The target was a Toprim domain-containing protein from the TACK group.

Target sequence: MSGFERKLEKIDCLLERLRDESSNGALIVVEGEKDVRSLRAIGVKSEIFAIKSCGRSLPDVIDEIGCGGDREVILLMDFDSHGRELTERLARSLERMKVKLNLTFWRELSSLLNNDLRDIEGLAAYIETLRRKVERRGAWLEPVW

Starting binder sequence: MEEEILEKLRKKAEKHQVDEEEYREGMKAVREYFDILNSGLSKEEKKRRVNELLKKVRKDESHGIGIYMLWSARRLLKEVKRARKRKRKKQ

Computed backbone of the complex, before any changes:
């Protein structure tokens, strides 16, 4: 199995779990509208909140997220230093409010993609690129019958 | 076995709130993939037809569900093969 195929399988598995959590009512929080479009393109159908798109201050955003009851909140900020700082700020405030917080997807995607992507915005296109590389290797008939 | 995979894909699509039209188009692609695999065609011709199927699905797709479902079907086939290989080794 090629390195591209191994990476793609890890990403696909992770996204399946993300879709599961989203379908179970988790709120996904991203930085901007282009991140939302990328997640929609890979099949995330449930609620996604874009911090920069609402025109609200960060404290107001935090309060809205914190009023969501027992629902899980999944943070998917940018993978760069700004996104890490924003993640830390949000996490501290939300944990103080006893929000059920999930950073696993952000951490795992950052680890898999840190040399190739800076943000969720590029995720859908990156996955498509990996798919085409695997397709060109002709592996689609294996392991068939 | 293919019916088991199709049922798993149906349950996933329902769980993940896939639009009914998107689901139908994706499932049509998956069934075409299985038809190619089960055909009496040469390995070279099967490869050619799978490549044409992938091109068609990408051209018609606006949200990525068809491609996702094809990749999921392929992954599930690999899992079934691995499970059958392990069962034979235990016996």
């Amino acid at each position: 199995m090629s390195g591209f195929e191994r990476k793609l399988e890890k990403i696909d598995c992770l996204l399946e779990r993300l879709r599961d959590e989203s379908s179970n009512g988790a709120l996904i929080v991203v930085e901007g509208e282009k991140d939302v479009r990328s997640l929609r393109a890979i099949g995330v159908k449930s609620e996604i909140f874009a911090i920069k798109s609402c025109g609200r201050s960060l404290p107001d955003v935090i309060d809205e997220i914190g009023c969501g009851g027992d629902r899980e909140v999944i943070l998917l900020m940018d993978f760069d230093s700004h996104g890490r700082e924003l993640t830390e700020r949000l996490a501290r405030s939300l944990e103080r409010m006893k929000v059920k917080l999930n950073l696993t997807f952000w951490r795992e995607l950052s680890s898999l993609l840190n040399n190739d992507l800076r943000d969720i915005e590029g995720l859908a296109a990156y996955i498509e690129t990996l798919r085409r590389k695997v397709e060109r290797r002709g592996a689609w008939l294996e392991p068939v019958w | 076995m293919e019916e088991e995979i199709l049922e798993k894909l149906r349950k996933k699509a329902e769980k993940h709130q896939v639009d009914e039209e998107e689901y139908r188009e994706g499932m049509k692609a998956v069934r075409e993939y299985f038809d190619i695999l089960n055909s009496g065609l040469s390995k070279e011709e099967k490869k050619r037809r799978v490549n044409e199927l992938l091109k068609k699905v990408r051209k018609d797709e606006s949200h990525g569900i068809g491609i996702y479902m094809l990749w999921s079907a392929r992954r599930l086939l690999k899992e079934v093969k691995r499970a059958r290989k392990r069962k034979r080794k235990k016996q």

All structures and binding effects were computed rather than measured, and may be mistaken.

In round 1, the K15E/W71F form of the binder was predicted to grip the target far less tightly than the starting design. Binder K15, in helix 1, had formed a salt bridge with target D20, while W71, in helix 4, had rested against target L8, R131, V134, E135 and W140. The variant could not be placed reliably. Glutamate may have repelled D20, and phenylalanine may have underfilled the tryptophan site, but the effects were not separated.

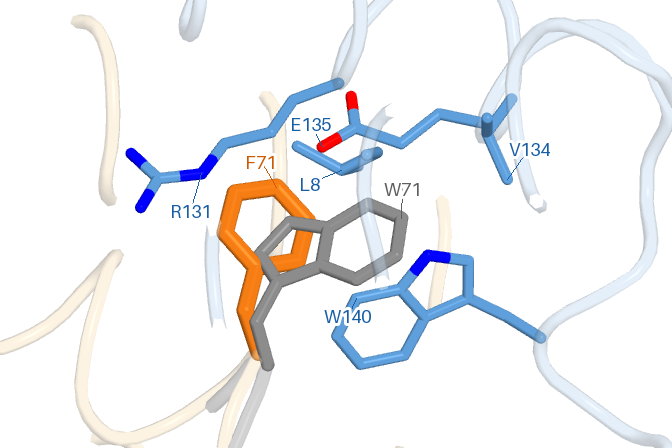
W71F overlaid on the earlier pose, with the old side chain gray, the new one orange, and target L8, R131, V134, E135 and W140 blue. Each close-up shows one of several predicted models, with close polar atoms joined by dashes; only those that persist from model to model count as bonds in the text.

In round 2, Y68K was likely, relative to the starting design, to be highly detrimental to binding. Binder Y68, in helix 4, had hydrogen-bonded to target E16 and R19 and lain against R19. No dependable complex emerged with lysine, whose flexible, positive chain was probably a poor substitute for an aromatic ring beside an arginine.

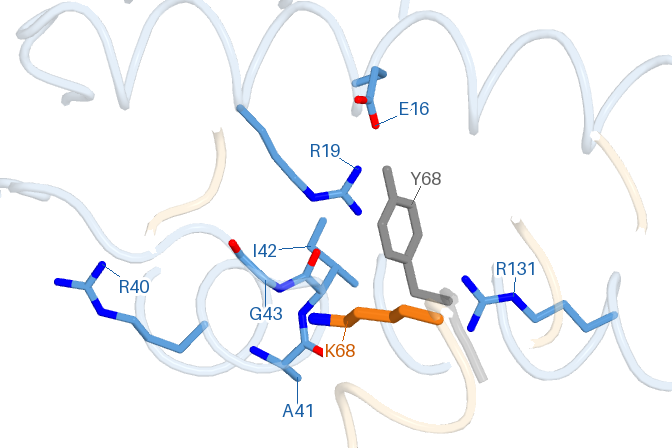
Y68K overlaid on the earlier pose, near target E16, R19, A41 and I42.

In round 3, H63E, when placed in the starting design, left predicted binding about where it was and was not kept. Binder H63 sat in a loop without a lasting target contact, and glutamate only grazed target R40 and A41. The position seemed too peripheral for the added charge to matter.

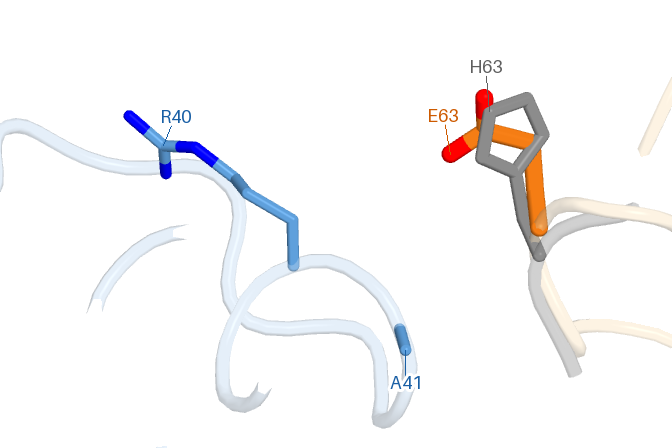
H63E with target R40 and A41.

In round 4, modelled binding after H16Y and V50E deteriorated sharply. Binder H16, in helix 1, had leaned on target R19 and hydrogen-bonded to D20, while V50, in helix 3, had touched target W140. The variant's position on the target was uncertain. Tyrosine might have been too bulky to preserve the hydrogen bond, or glutamate too costly to bury against the indole of W140.

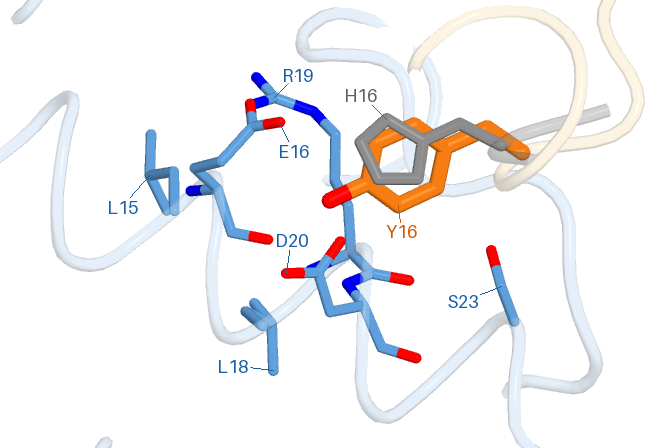
H16Y overlaid on the earlier pose, near target E16, R19, D20 and S23.

In round 5, the L37V/R74H form was expected to hold the target much less tightly than the starting design. Binder L37, in helix 2, had only brushed target L141 and W145. Binder R74, in helix 4, had paired with target E5, hydrogen-bonded to the A139 backbone and lain against W140. The new contacts were unresolved. A shorter, mostly neutral histidine could hardly fill all of arginine's roles, although L37V may also have contributed.

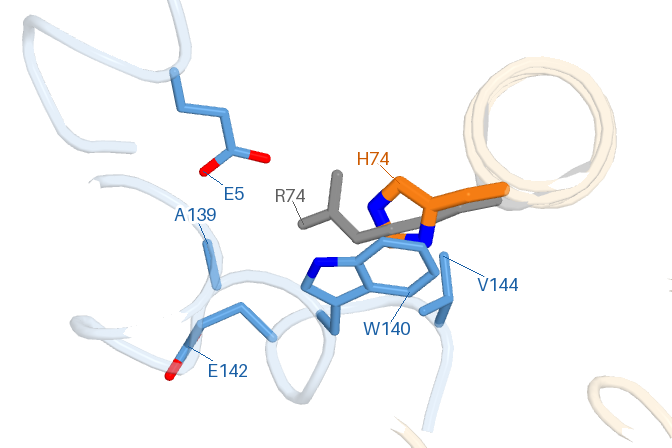
R74H with target E5, A139 and W140.

In round 6, K15R with Q17K was likely to be roughly neutral for binding, and the starting design remained the best design so far. Binder R15 preserved the salt bridge to target D20 and the backbone hydrogen bond to S23, consistent with its unchanged charge. Binder loop residue Q17 had rested on target K45, whereas K17 merely skimmed S23.

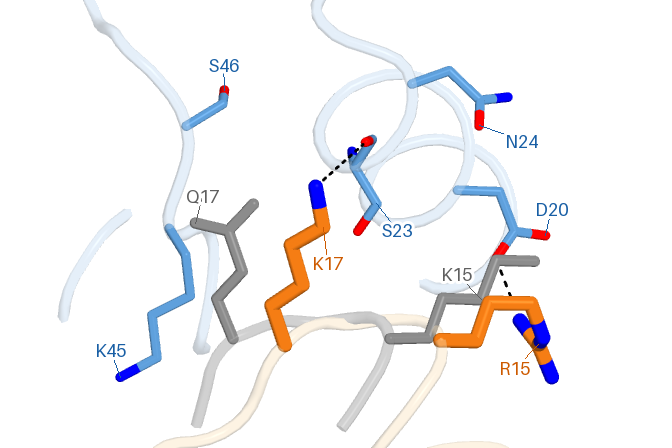
K15R and Q17K with target D20, S23 and K45.

In round 7, H16E and W71F, when placed in the starting design, shifted computed binding very unfavorably. No trustworthy pose remained. At binder position 16, an acid replaced the hydrogen-bond partner of target D20, inviting repulsion. At position 71, a smaller ring again faced the target patch around L8, V134 and W140. Both W71F variants had fared poorly, but neither isolated that mutation.

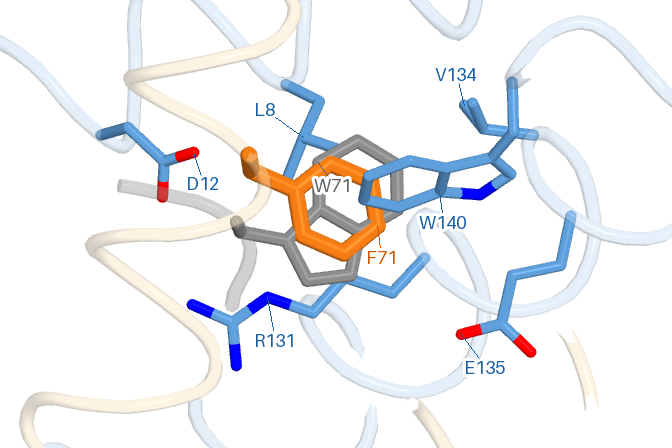
W71F with target L8, R131, V134, E135 and W140.

In round 8, predicted binding after Q17L and L70E deteriorated greatly. Binder Q17 had contacted target K45, and L70, in helix 4, had leaned on target W140. The variant had no clear binding mode. As with V50E, a charge replaced a nonpolar neighbor of W140, a plausible cause that could not be separated from the loop mutation.

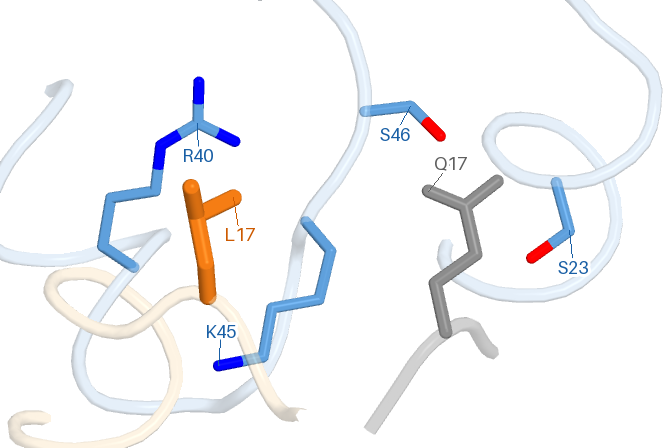
Q17L overlaid on the earlier pose, near target S23, R40, K45 and S46.

In round 9, the H16N/W71Y form was predicted to grip the target far more loosely than the starting design. Its contacts could not be assigned with confidence. Asparagine may have been too short to reproduce binder H16's contacts with target R19 and D20. Tyrosine, although aromatic, offered less surface than binder W71 had spread between target L8 and W140.

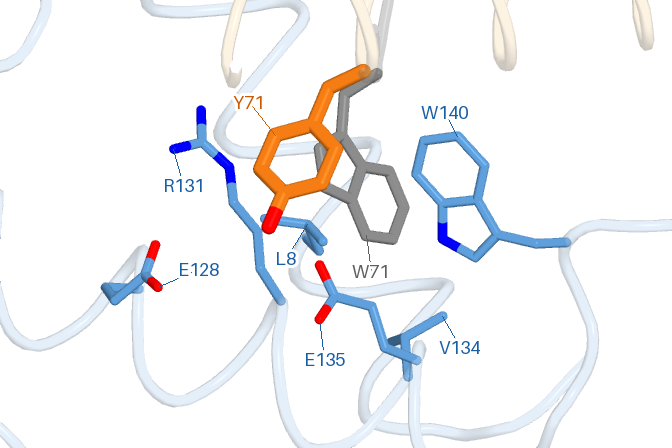
W71Y overlaid on the earlier pose, near target L8, R131, V134, E135 and W140.

In round 10, Y33F was likely, relative to the starting design, to be highly beneficial for binding, and it was carried forward. Binder Y33, in helix 2, had lain against target W140 and hydrogen-bonded to its backbone. F33 gave up that bond but contacted both W140 and L141, suggesting that this hydrophobic patch suited a ring without a hydroxyl. Other contacts also moved: binder K46 switched from target L141 to W145, binder K43 reached W145 too, and binder K47 gained a salt bridge with target E142. Binder L54 and L70 lost touch with W140. The gain may have reflected this wider resettling.

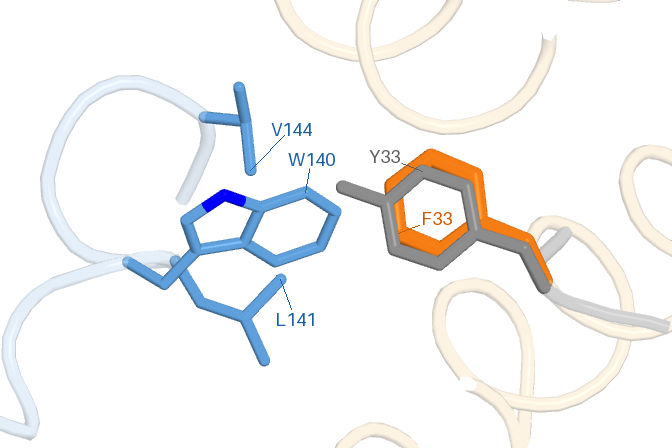
Y33F with target W140, L141 and V144.

In round 11, K15R and Q17K, when placed in the Y33F design, left expected binding essentially unchanged and were not adopted. Binder R15 again maintained lysine's bonds to target D20 and S23. Binder K17 made only glancing contact with target S23 and K45, suggesting that glutamine's closer fit against K45 was dispensable here.

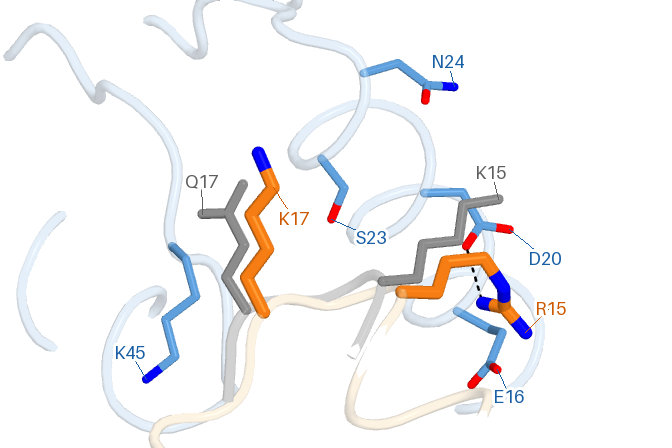
K15R and Q17K with target E16, D20, S23 and K45.

In round 12, computed binding of the Y33F design after Y68R deteriorated severely. The mutation removed the binder tyrosine that had hydrogen-bonded to target E16 and R19, and no convincing arrangement took its place. As with Y68K, a positive charge near R19 may have been unfavorable in this background.

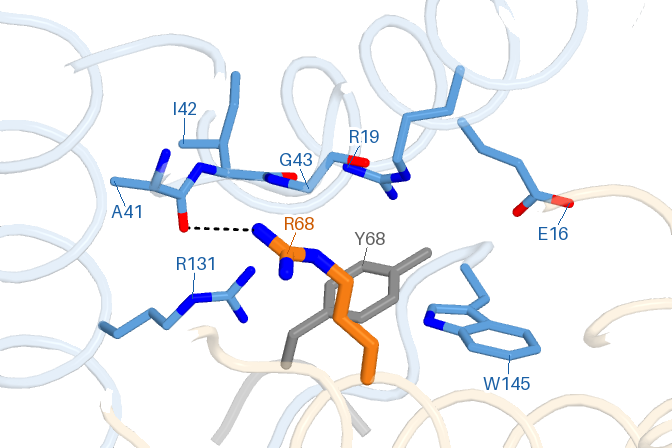
Y68R with target E16, R19, A41 and I42.

In round 13, the K15R form was predicted to grip the target about as tightly as the best design so far, and was set aside. The salt bridge to target D20 and the backbone hydrogen bond to S23 both persisted. With Q17K absent, this indicated that either positive side chain served in the Y33F design.

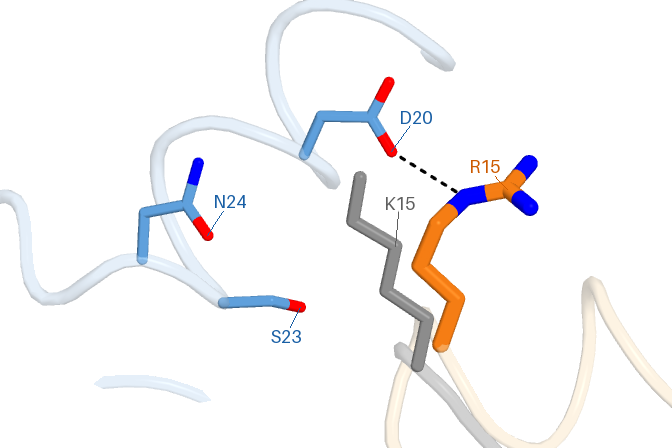
K15R with target D20, S23 and N24.

In round 14, K46E was likely, relative to the best design so far, to be strongly detrimental to binding. Binder K46, in helix 3, had lain against target W145, and the variant yielded no reliable complex. Lysine's long, positively tipped chain suits an aromatic face, whereas glutamate probably fitted poorly there and may have been repelled by target E142.

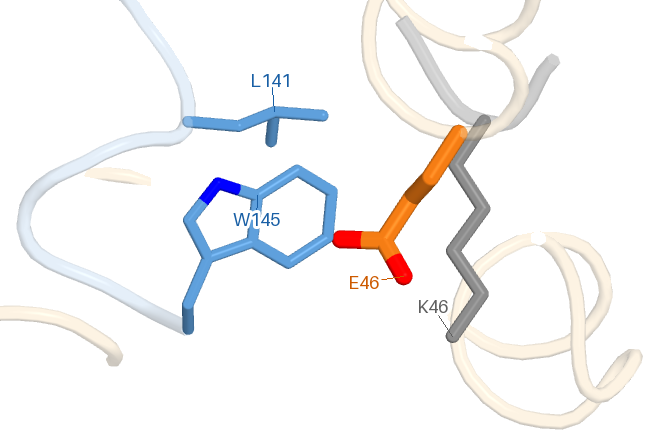
K46E overlaid on the earlier pose, near target L141 and W145.

In round 15, K47N and Y68R, when placed in the Y33F design, shifted predicted binding favorably, and both were carried forward. Binder K47, in helix 3, had paired with target E142 and touched W145, whereas N47 settled against L141. Binder R68 exchanged tyrosine's hydrogen bonds to target E16 and R19 for one to the A41 backbone, and rested on I42 despite the like charge of R19 nearby. Binder L54 also regained target W140. Because Y68R alone had fared so poorly, K47N apparently allowed the arginine to be accommodated, though the contacts did not reveal how. K47N was never tested alone.

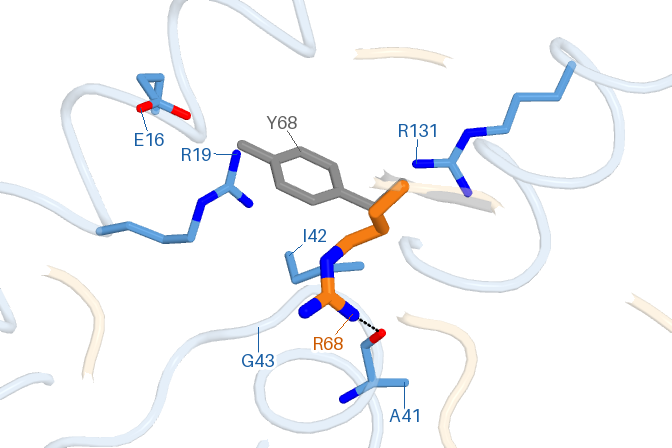
Y68R with target E16, R19, A41, I42 and R131.

In round 16, modelled binding of the Y33F/K47N/Y68R design after K15R deteriorated steeply, so lysine was retained. Binder K15 had still bonded to target D20 and S23, but the arginine variant could not be positioned with confidence. The contacts did not explain why a previously neutral mutation became so costly.

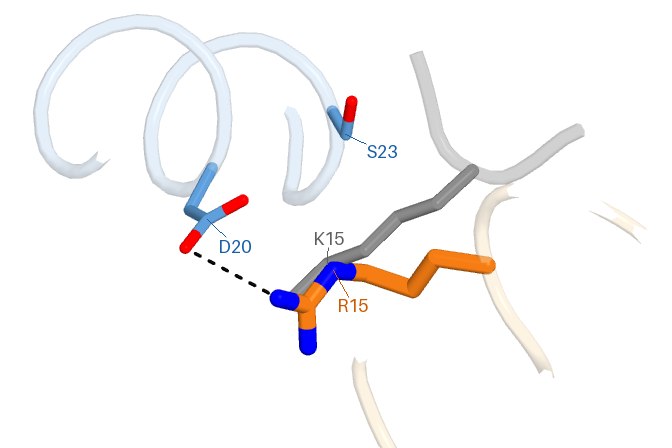
K15R with target D20 and S23.

The best design overall carried Y33F, K47N and Y68R. It was predicted to bind far better than the starting design, with a confidently modelled interface.

Final binder sequence: MEEEILEKLRKKAEKHQVDEEEYREGMKAVREFFDILNSGLSKEEKNRRVNELLKKVRKDESHGIGIRMLWSARRLLKEVKRARKRKRKKQ

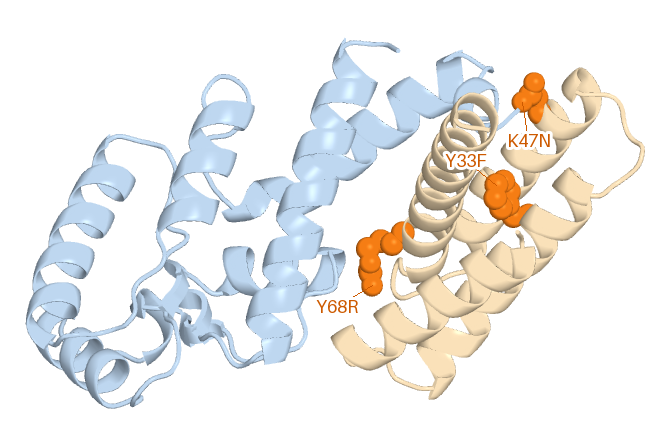
The whole final complex, with the target pale blue, the binder pale orange, and the side chains changed by Y33F, K47N and Y68R as orange spheres.

Taken together, the predictions favored a binder that covered target W140, L141 and W145 with nonpolar surface. Binder F33 gave the clearest single gain, and was joined there by L37, V50, L54 and the long chains of K43 and K46. The large indole of binder W71 spanned the adjoining patch around target L8 and V134. Around this core, positive binder residues met target acids: K12 with E16, K15 with D20, R58 with E128 and E135, R74 with E5, and K78 with E5 and E9. Binder H16 added a hydrogen bond to D20. Binder position 68 suited tyrosine, or arginine when accompanied by N47.

The predictions disfavored K46E, a positive residue introduced alone at binder position 68, and K15R once N47 and R68 were present. They also disfavored variants with acids at binder positions 15, 50 or 70, smaller rings at 71, or replacements of H16 or R74, although that evidence came only from paired mutations. Even a conservative mutation could depend heavily on the rest of the binder.